# Shaping a minibinder against RutR

RutR is a TetR-family transcriptional regulator of pyrimidine catabolism, here from Alphaproteobacteria. The site of interest is a mostly helical surface that mixes aromatic and aliphatic side chains with charged ones.

The target sequence, which may be one domain of the protein: MLDAWLDPLRDLDPEGEPVAEVLAYVRRKLELSRSFPRESRLFANEVLRGAPHLSEVLGGELARLVEEKAAVLERWMAEGRIARMPAKHLVFSIWALTQHYADFDTQVRAVLGEGHDPFAEAGEFLDTLFRRLLAP

The starting minibinder, 92 residues long: SLYREAVIEFGFIIVNFILDEYGGELSAEEIRRLRKLKNLLEDLENDPGVSLSDFIDEAIDILDYLIENGKLEQAKFAASFYRDFLRWIKAQ

This is the structural model for those sequences.
């Protein structure tokens, strides 16, 4: 399995403060995209092709990890500590919104133009977005 | 088995990716190890008698060396995709 790619999700601490833990996960995912953009695109291309080499790993180890962390998120929702929403779709949204800045870097740069730091700007925006989304 | 073909194909994808994207930044030893892995993949592909289990064990050893001793974080990260895939297959 892609342990280094999945470590940000593994590091979600079920005993931590819920909003802070989810925001830290968003930050870790965005940092992976900043640091390893070519590798992000390699992985994305594999998945877009139907994951011909990784399909069993995705259906096995990744799925188990997501189930585990979704259960943590559902518990926090039941406790009223984060807003109620489908936990797995929250995870999918975090992936989509962070990986975008690596996987579609050319488009992001074309739209923003010169004088921007897209990863710093994305970090500020996503922090605000998820803080508001998660507020109970 | 279905795993043999996937092991061969993904192996070439990863090894060629690392050499193509980062080859100019790798040490001579790292390049030798990647070339050895590529040769092992060719043997696995061309000779049905080559044991998949033996290939996996040797490939993991090469990849562990590159991950533990390489200096370029991006190449190590890419190598981990294949090493972790092989570990998963070995555990099944």
């Amino acid at each position: 399995m892609l342990d280094a790619w999945l470590d940000p999700l593994r590091d979600l601490d079920p005993e931590g403060e819920p909003v802070a833990e989810v925001l830290a996960y968003v930050r870790r995912k965005l940092e992976l995209s900043r640091s390893f953009p070519r590798e992000s695109r390699l992985f994305a291309n594999e998945v877009l092709r139907g994951a011909p080499h990784l399909s069993e790993v995705l259906g096995g180890e990744l799925a188990r990890l997501v189930e585990e962390k979704a259960a943590v998120l559902e518990r926090w929702m039941a406790e009223g500590r984060i807003a109620r929403m489908p936990a797995k779709h929250l995870v999918f949204s975090i992936w989509a919104l962070t990986q975008h800045y690596a996987d579609f870097d050319t488009q992001v740069r074309a739209v923003l133009g010169e004088g921007h730091d897209p990863f710093a700007e994305a970090g500020e925006f996503l922090d605000t977005l998820f803080r508001r989304l998660l507020a109970p | 088995s279905l795993y043999r073909e996937a092991v061969i194909e993904f192996g070439f994808i990863i090894v060629n990716f690392i050499l193509d994207e980062y080859g100019g930044e790798l040490s001579a030893e790292e390049i030798r190890r990647l070339r050895k892995l590529k040769n092992l993949l060719e043997d696995l592909e061309n000779d049905p008698g080559v044991s998949l289990s033996d290939f996996i064990d040797e490939a993991i050893d090469i990849l562990d060396y590159l991950i533990e001793n390489g200096k370029l974080e991006q190449a190590k990260f890419a190598a981990s995709f294949y090493r972790d895939f092989l570990r998963w297959i070995k555990a099944q």

All structures here are models, and every outcome is a prediction drawn from the modeled interface, with nothing measured. The binder meets RutR through its helices 1 and 4. Each variant edits the best design so far and is compared with it.

## Helix 1 and helix 4 at the interface

The first variant combines F17H and W88R. On binder helix 1, F17 lies against the target's R38, E39 and L42, while W88 on helix 4 rests on its E56 and V57. The pair ranks far better, and both edits carry forward. H17 keeps the R38 and L42 contacts and hydrogen bonds to E39, which a phenyl ring cannot do. R88 forms a salt bridge with target E61, though it also sits near the positive charge of target R10. Either polar pairing could help, and this variant cannot separate them.

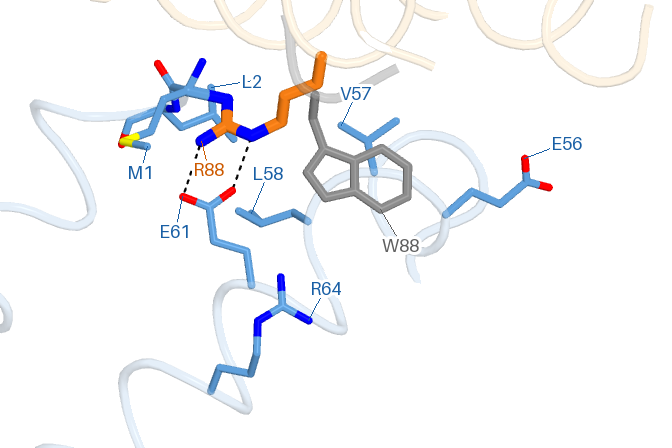
W88R near target E56, V57 and E61, with the old side chain in gray, the new one in orange and target residues in blue. Only one of the repeated predictions is pictured each time, with dashes for its possible hydrogen bonds; only those that persist from model to model count as bonds in the text.

Next comes Y22V, at a helix 1 tyrosine that touches target R38 and E39 and hydrogen bonds to the latter. It ranks far worse, so Y22 stays. Valine only grazes E39, and probably lacks both the reach and the hydrogen bond donor that this charged patch favors.

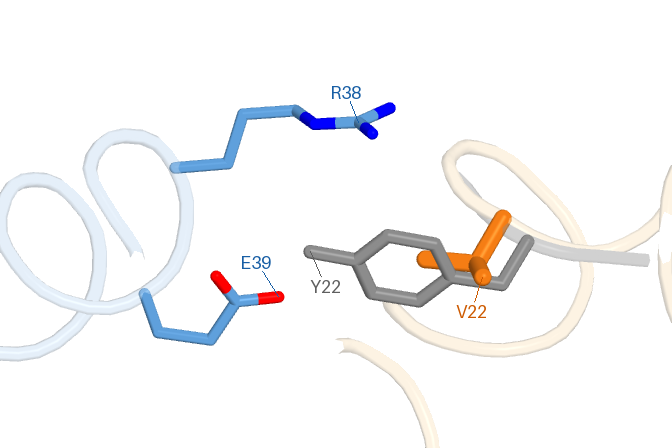
Y22V beside target R38 and E39.

On helix 4, E73R arrives together with F81Y. E73 only brushes target F36, and F81 contacts target L2 and E39. This variant ranks worse and is set aside. R73 now leans on F36, while Y81 meets the target's M1, L2 and F43. The added hydroxyl may suit those nonpolar neighbors poorly, but either edit could be responsible.

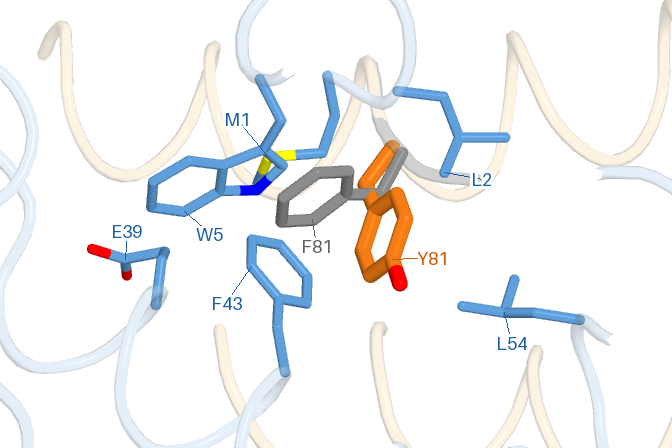
F81Y among target M1, L2, E39 and F43.

H17Y replaces the histidine that touches target R38 and L42 and bonds to E39. The result ranks far worse, and H17 remains. Tyrosine reaches all three residues and also bonds to E39, so its own contacts do not explain the drop. Elsewhere, binder E9 loses a hydrogen bond to target H53, and binder E21 loses its packing against R38. The larger ring may nudge helix 1 out of place.

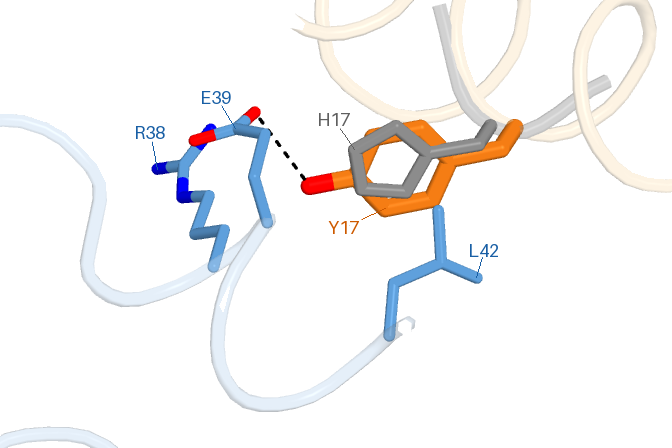
H17Y with target R38, E39 and L42.

## Along the face of helix 4

F77Y adds a hydroxyl to a binder ring surrounded by target A4, W5, L32, F36 and E39. It ranks better and joins the best design so far. Y77 keeps all those partners except W5 and shows no new hydrogen bond. On helix 1, however, Y3, F10 and I13 gain contacts with target V57, F43 and L42, respectively. The benefit may come from a subtle change in how the whole binder sits.

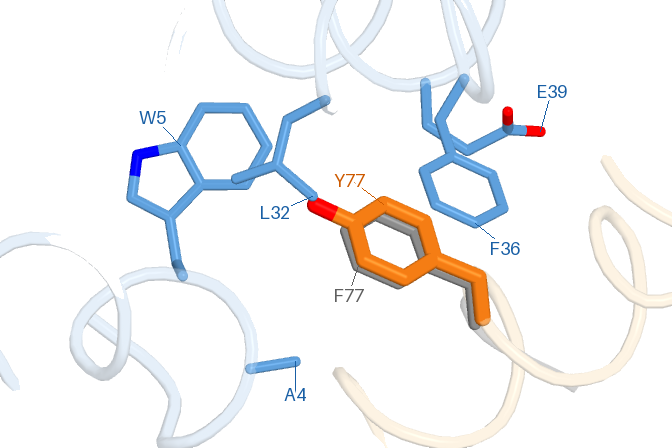
F77Y amid target A4, W5, L32, F36 and E39.

R88W puts the original tryptophan back. In the current model, R88 touches target L58 and forms salt bridges with D3 and E61, still close to target R10. The reversal ranks better and is kept. W88 spreads across the target's L2, V57, L58 and E61. Covering nonpolar surface and removing a repulsion seem to outweigh the salt bridges. This also points to H17 as the likely source of the first gain, although F17H is never tested alone.

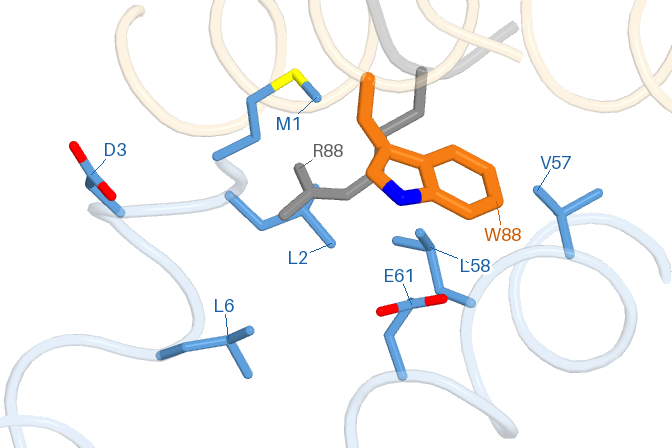
R88W with target L2, D3, V57, L58 and E61.

## Around the target's F36, R38 and H53

Y22L tries a longer aliphatic side chain than valine in place of the tyrosine that meets target R38 and bonds to E39. The design ranks far worse, and the edit is dropped. Leucine hardly reaches either residue, and neighboring binder E21 loses its salt bridge to R38. Hydrophobic bulk apparently cannot stand in for a ring tipped with a hydroxyl.

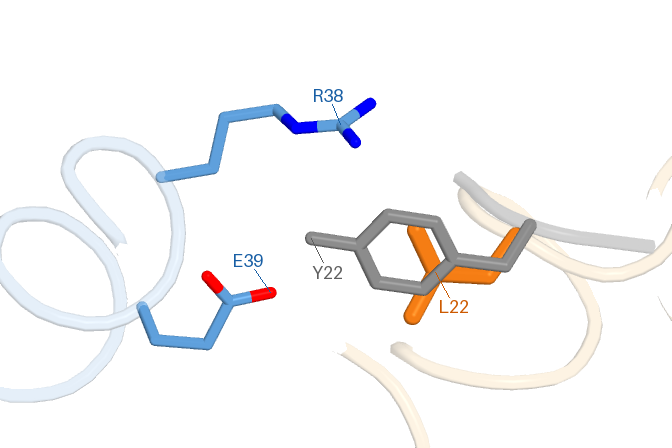
Y22L next to target R38 and E39.

E9R reverses the charge of a helix 1 glutamate that hydrogen bonds to the target's H53 side chain and to the backbone at H53 and L54. It ranks about the same, so E9 is retained. R9 rests against H53 without those bonds. They may be worth little here, perhaps because water competes for the same groups.

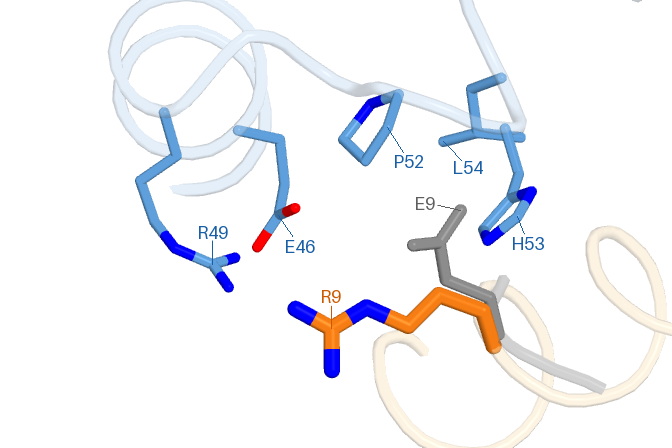
E9R near target P52, H53 and L54.

Q74N and Y77K change two helix 4 residues that both touch target F36, with Y77 also reaching L32 and E39. Together they rank far worse, and neither is kept. N74 adds a hydrogen bond to the target backbone at S35, but K77 holds only F36. Losing the broad aromatic surface is a plausible cause, though the two effects are entangled.

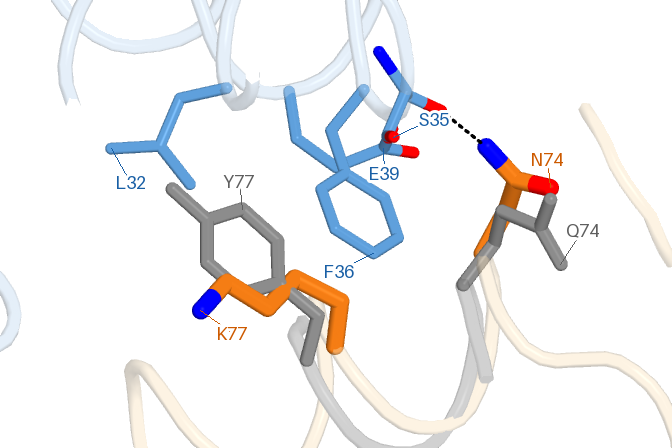
Q74N and Y77K with target L32, S35, F36 and E39.

E21W replaces a glutamate tied to target R38 by packing, a salt bridge and a backbone hydrogen bond. The ranking is essentially unchanged, and E21 stays. W21 lies against R38, and binder Y3 and W88 gain hydrogen bonds to target E56 and E61. Aromatic rings often pair well with arginine, which may help offset the lost salt bridge.

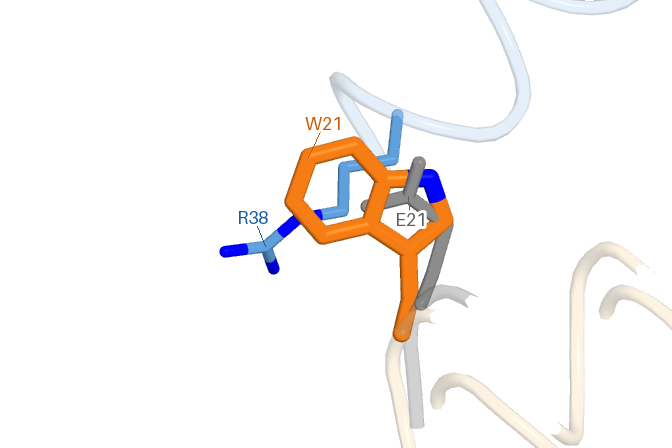
E21W beside target R38.

## Around the target's W5 and F43

F10M is paired with Q74M. Binder F10 nestles among target W5, F43 and L54, while Q74 touches target F36. This variant ranks far worse and is discarded. The model cannot place the binder with confidence, so there are no new contacts to interpret. Flexible methionine may fill the aromatic cluster poorly, but Q74M could also contribute.

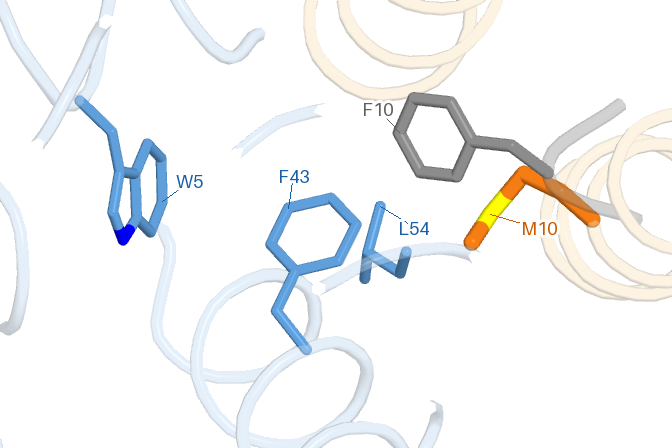
F10M with target W5, F43 and L54.

Y77T edits the tyrosine spanning target L32, F36 and E39, this time alone. It ranks far worse, leaving Y77 in place. Threonine reaches only F36, the binder shifts, and its L2 loses contact with target H53, E56 and V57. Alongside the lysine variant, this suggests that a large ring at position 77 helps seat both helices.

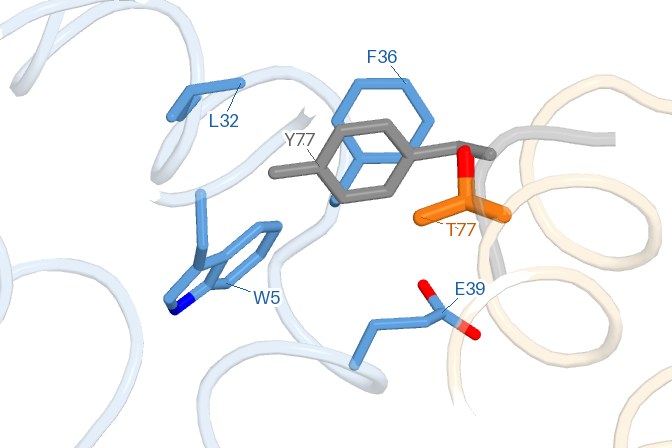
Y77T near target W5, L32, F36 and E39.

I13W enlarges a helix 1 residue that sits against target L42 and E46. The variant ranks worse and is not carried forward. W13 adds target F43 and L54 to its partners, yet binder L2 loses H53, E56 and V57. E21W loses those same contacts at no clear cost, so crowding around F43 and L54, which binder F10 already covers, may be the better explanation.

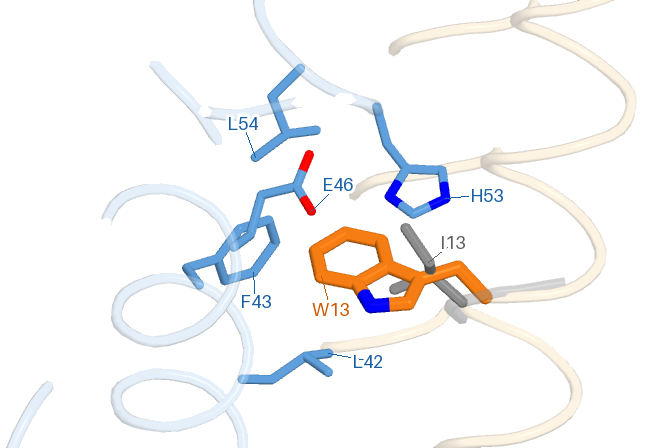
I13W among target L42, F43, E46 and L54.

## The charged groups around the site

Y22E puts an acid where tyrosine contacts target R38 and bonds to E39. It ranks far worse, and tyrosine stays again. E22 finds no stable partner, and binder H17 loses its hydrogen bond to E39. Repulsion from E39 may play a part, but the common thread with valine and leucine is the loss of tyrosine's ring and hydroxyl.

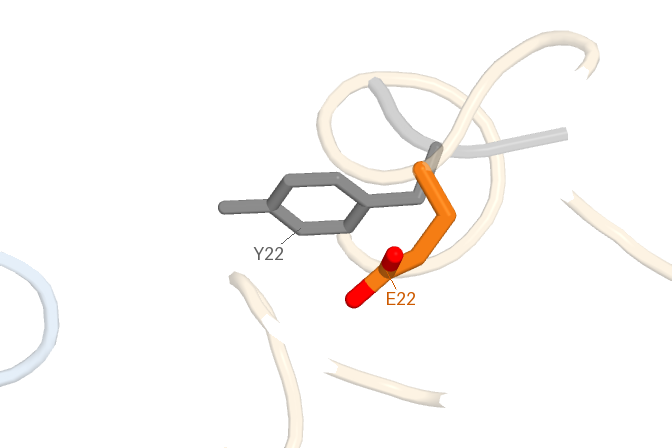
Y22E with the old binder laid onto the new pose and no target residue near enough to draw.

Q74Y and W88K come together on helix 4, where Q74 meets target F36 and W88 covers target L2, V57, L58 and E61. The combination ranks far worse and is dropped. Y74 still touches F36, while K88 keeps only E61, through a salt bridge. A cost from uncovering the nonpolar patch would agree with the earlier arginine comparison, though Q74Y may share the blame.

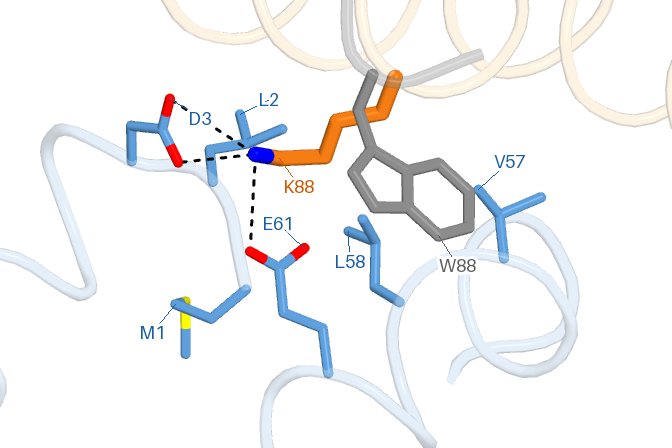
W88K with target L2, V57, L58 and E61.

E21A and D84T remove two binder acids. E21 pairs with target R38, and D84 on helix 4 touches target L2 and hydrogen bonds to the backbone of D3 and A4. The variant ranks far worse, so both acids remain. A21 keeps just the backbone bond to R38, and T84 touches target W5 without either of aspartate's bonds. Since E21W gives up the salt bridge at no clear cost, D84T is a reasonable suspect, but alanine also loses packing that tryptophan preserves.

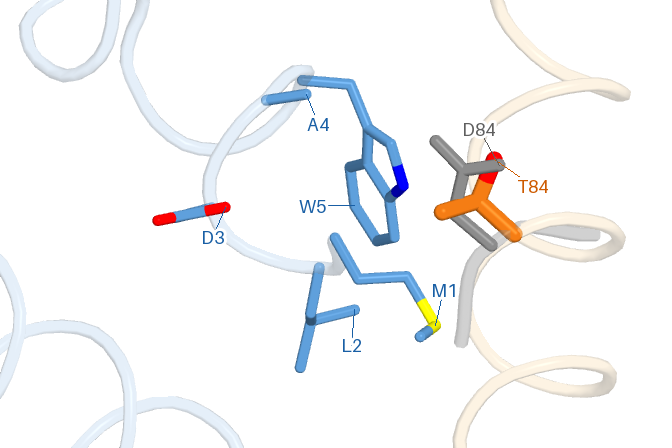
D84T alongside target L2, D3, A4 and W5.

## The target's N-terminus and H53

F81Y now appears alone. In the best design so far, F81 contacts target A4, W5 and F43 and makes a backbone hydrogen bond to W5. The edit ranks worse and is left out. Y81 keeps A4 and W5 but loses F43 and that bond, and binder F10 parts from W5. Both variants containing Y81 fit the idea that a hydroxyl is awkward in this largely nonpolar spot.

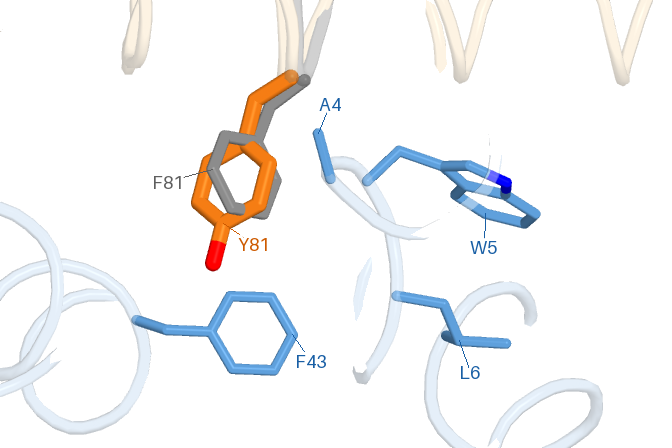
F81Y with target A4, W5 and F43.

E5L changes a glutamate early in helix 1 that touches and hydrogen bonds to target H53. With leucine the design ranks worse, so E5 is kept. L5 still meets H53 but cannot make the bond, and binder A6 trades target V57 for L54. The missing polar partner is a likely cause, possibly together with that rearrangement.

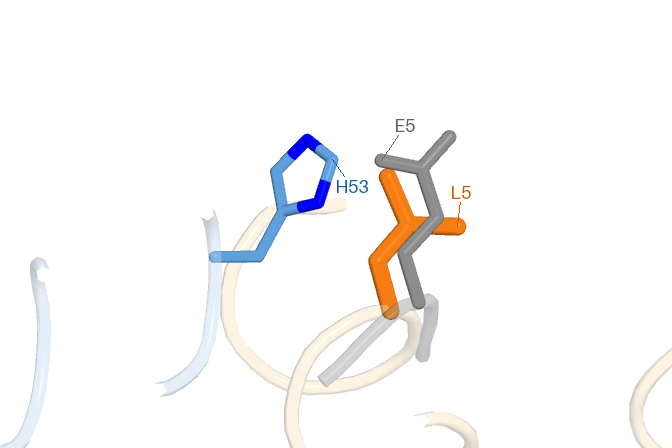
E5L beside target H53.

## What RutR wants from a binder

The best design overall ranks far better than the start and has a confidently predicted interface. With position 88 back to tryptophan, it differs only by F17H and F77Y.

Its sequence: SLYREAVIEFGFIIVNHILDEYGGELSAEEIRRLRKLKNLLEDLENDPGVSLSDFIDEAIDILDYLIENGKLEQAKYAASFYRDFLRWIKAQ

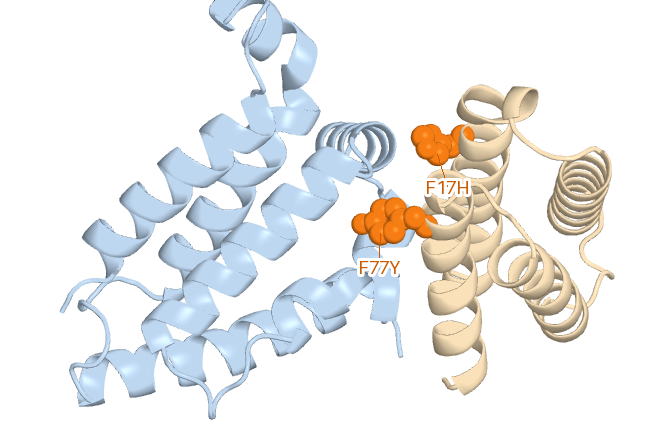
The final complex, with the target in pale blue, the binder in pale orange and the side chains changed by F17H and F77Y as orange spheres.

At the target's R38 and E39, the predictions favor rings that can also hydrogen bond: a compact histidine at binder position 17 and a tyrosine at 22. On helix 4, they favor tyrosine at 77 against target L32 and F36, phenylalanine at 81 against W5 and F43, and tryptophan at 88 over V57 and L58. Binder F10 and D84 also look worth preserving, although that evidence comes from paired edits. Glutamate is preferred to leucine at binder position 5, while 9 and 21 tolerate arginine and tryptophan, respectively.

The predictions disfavor aliphatic or acidic residues at 22, a small side chain at 77, and a positive charge in place of W88. They also discourage extra bulk at 13, 17 and 81. The same added hydroxyl improves the ranking at 77 and lowers it at 81, one helical turn away, so each ring needs to be matched to its own neighbors on the target.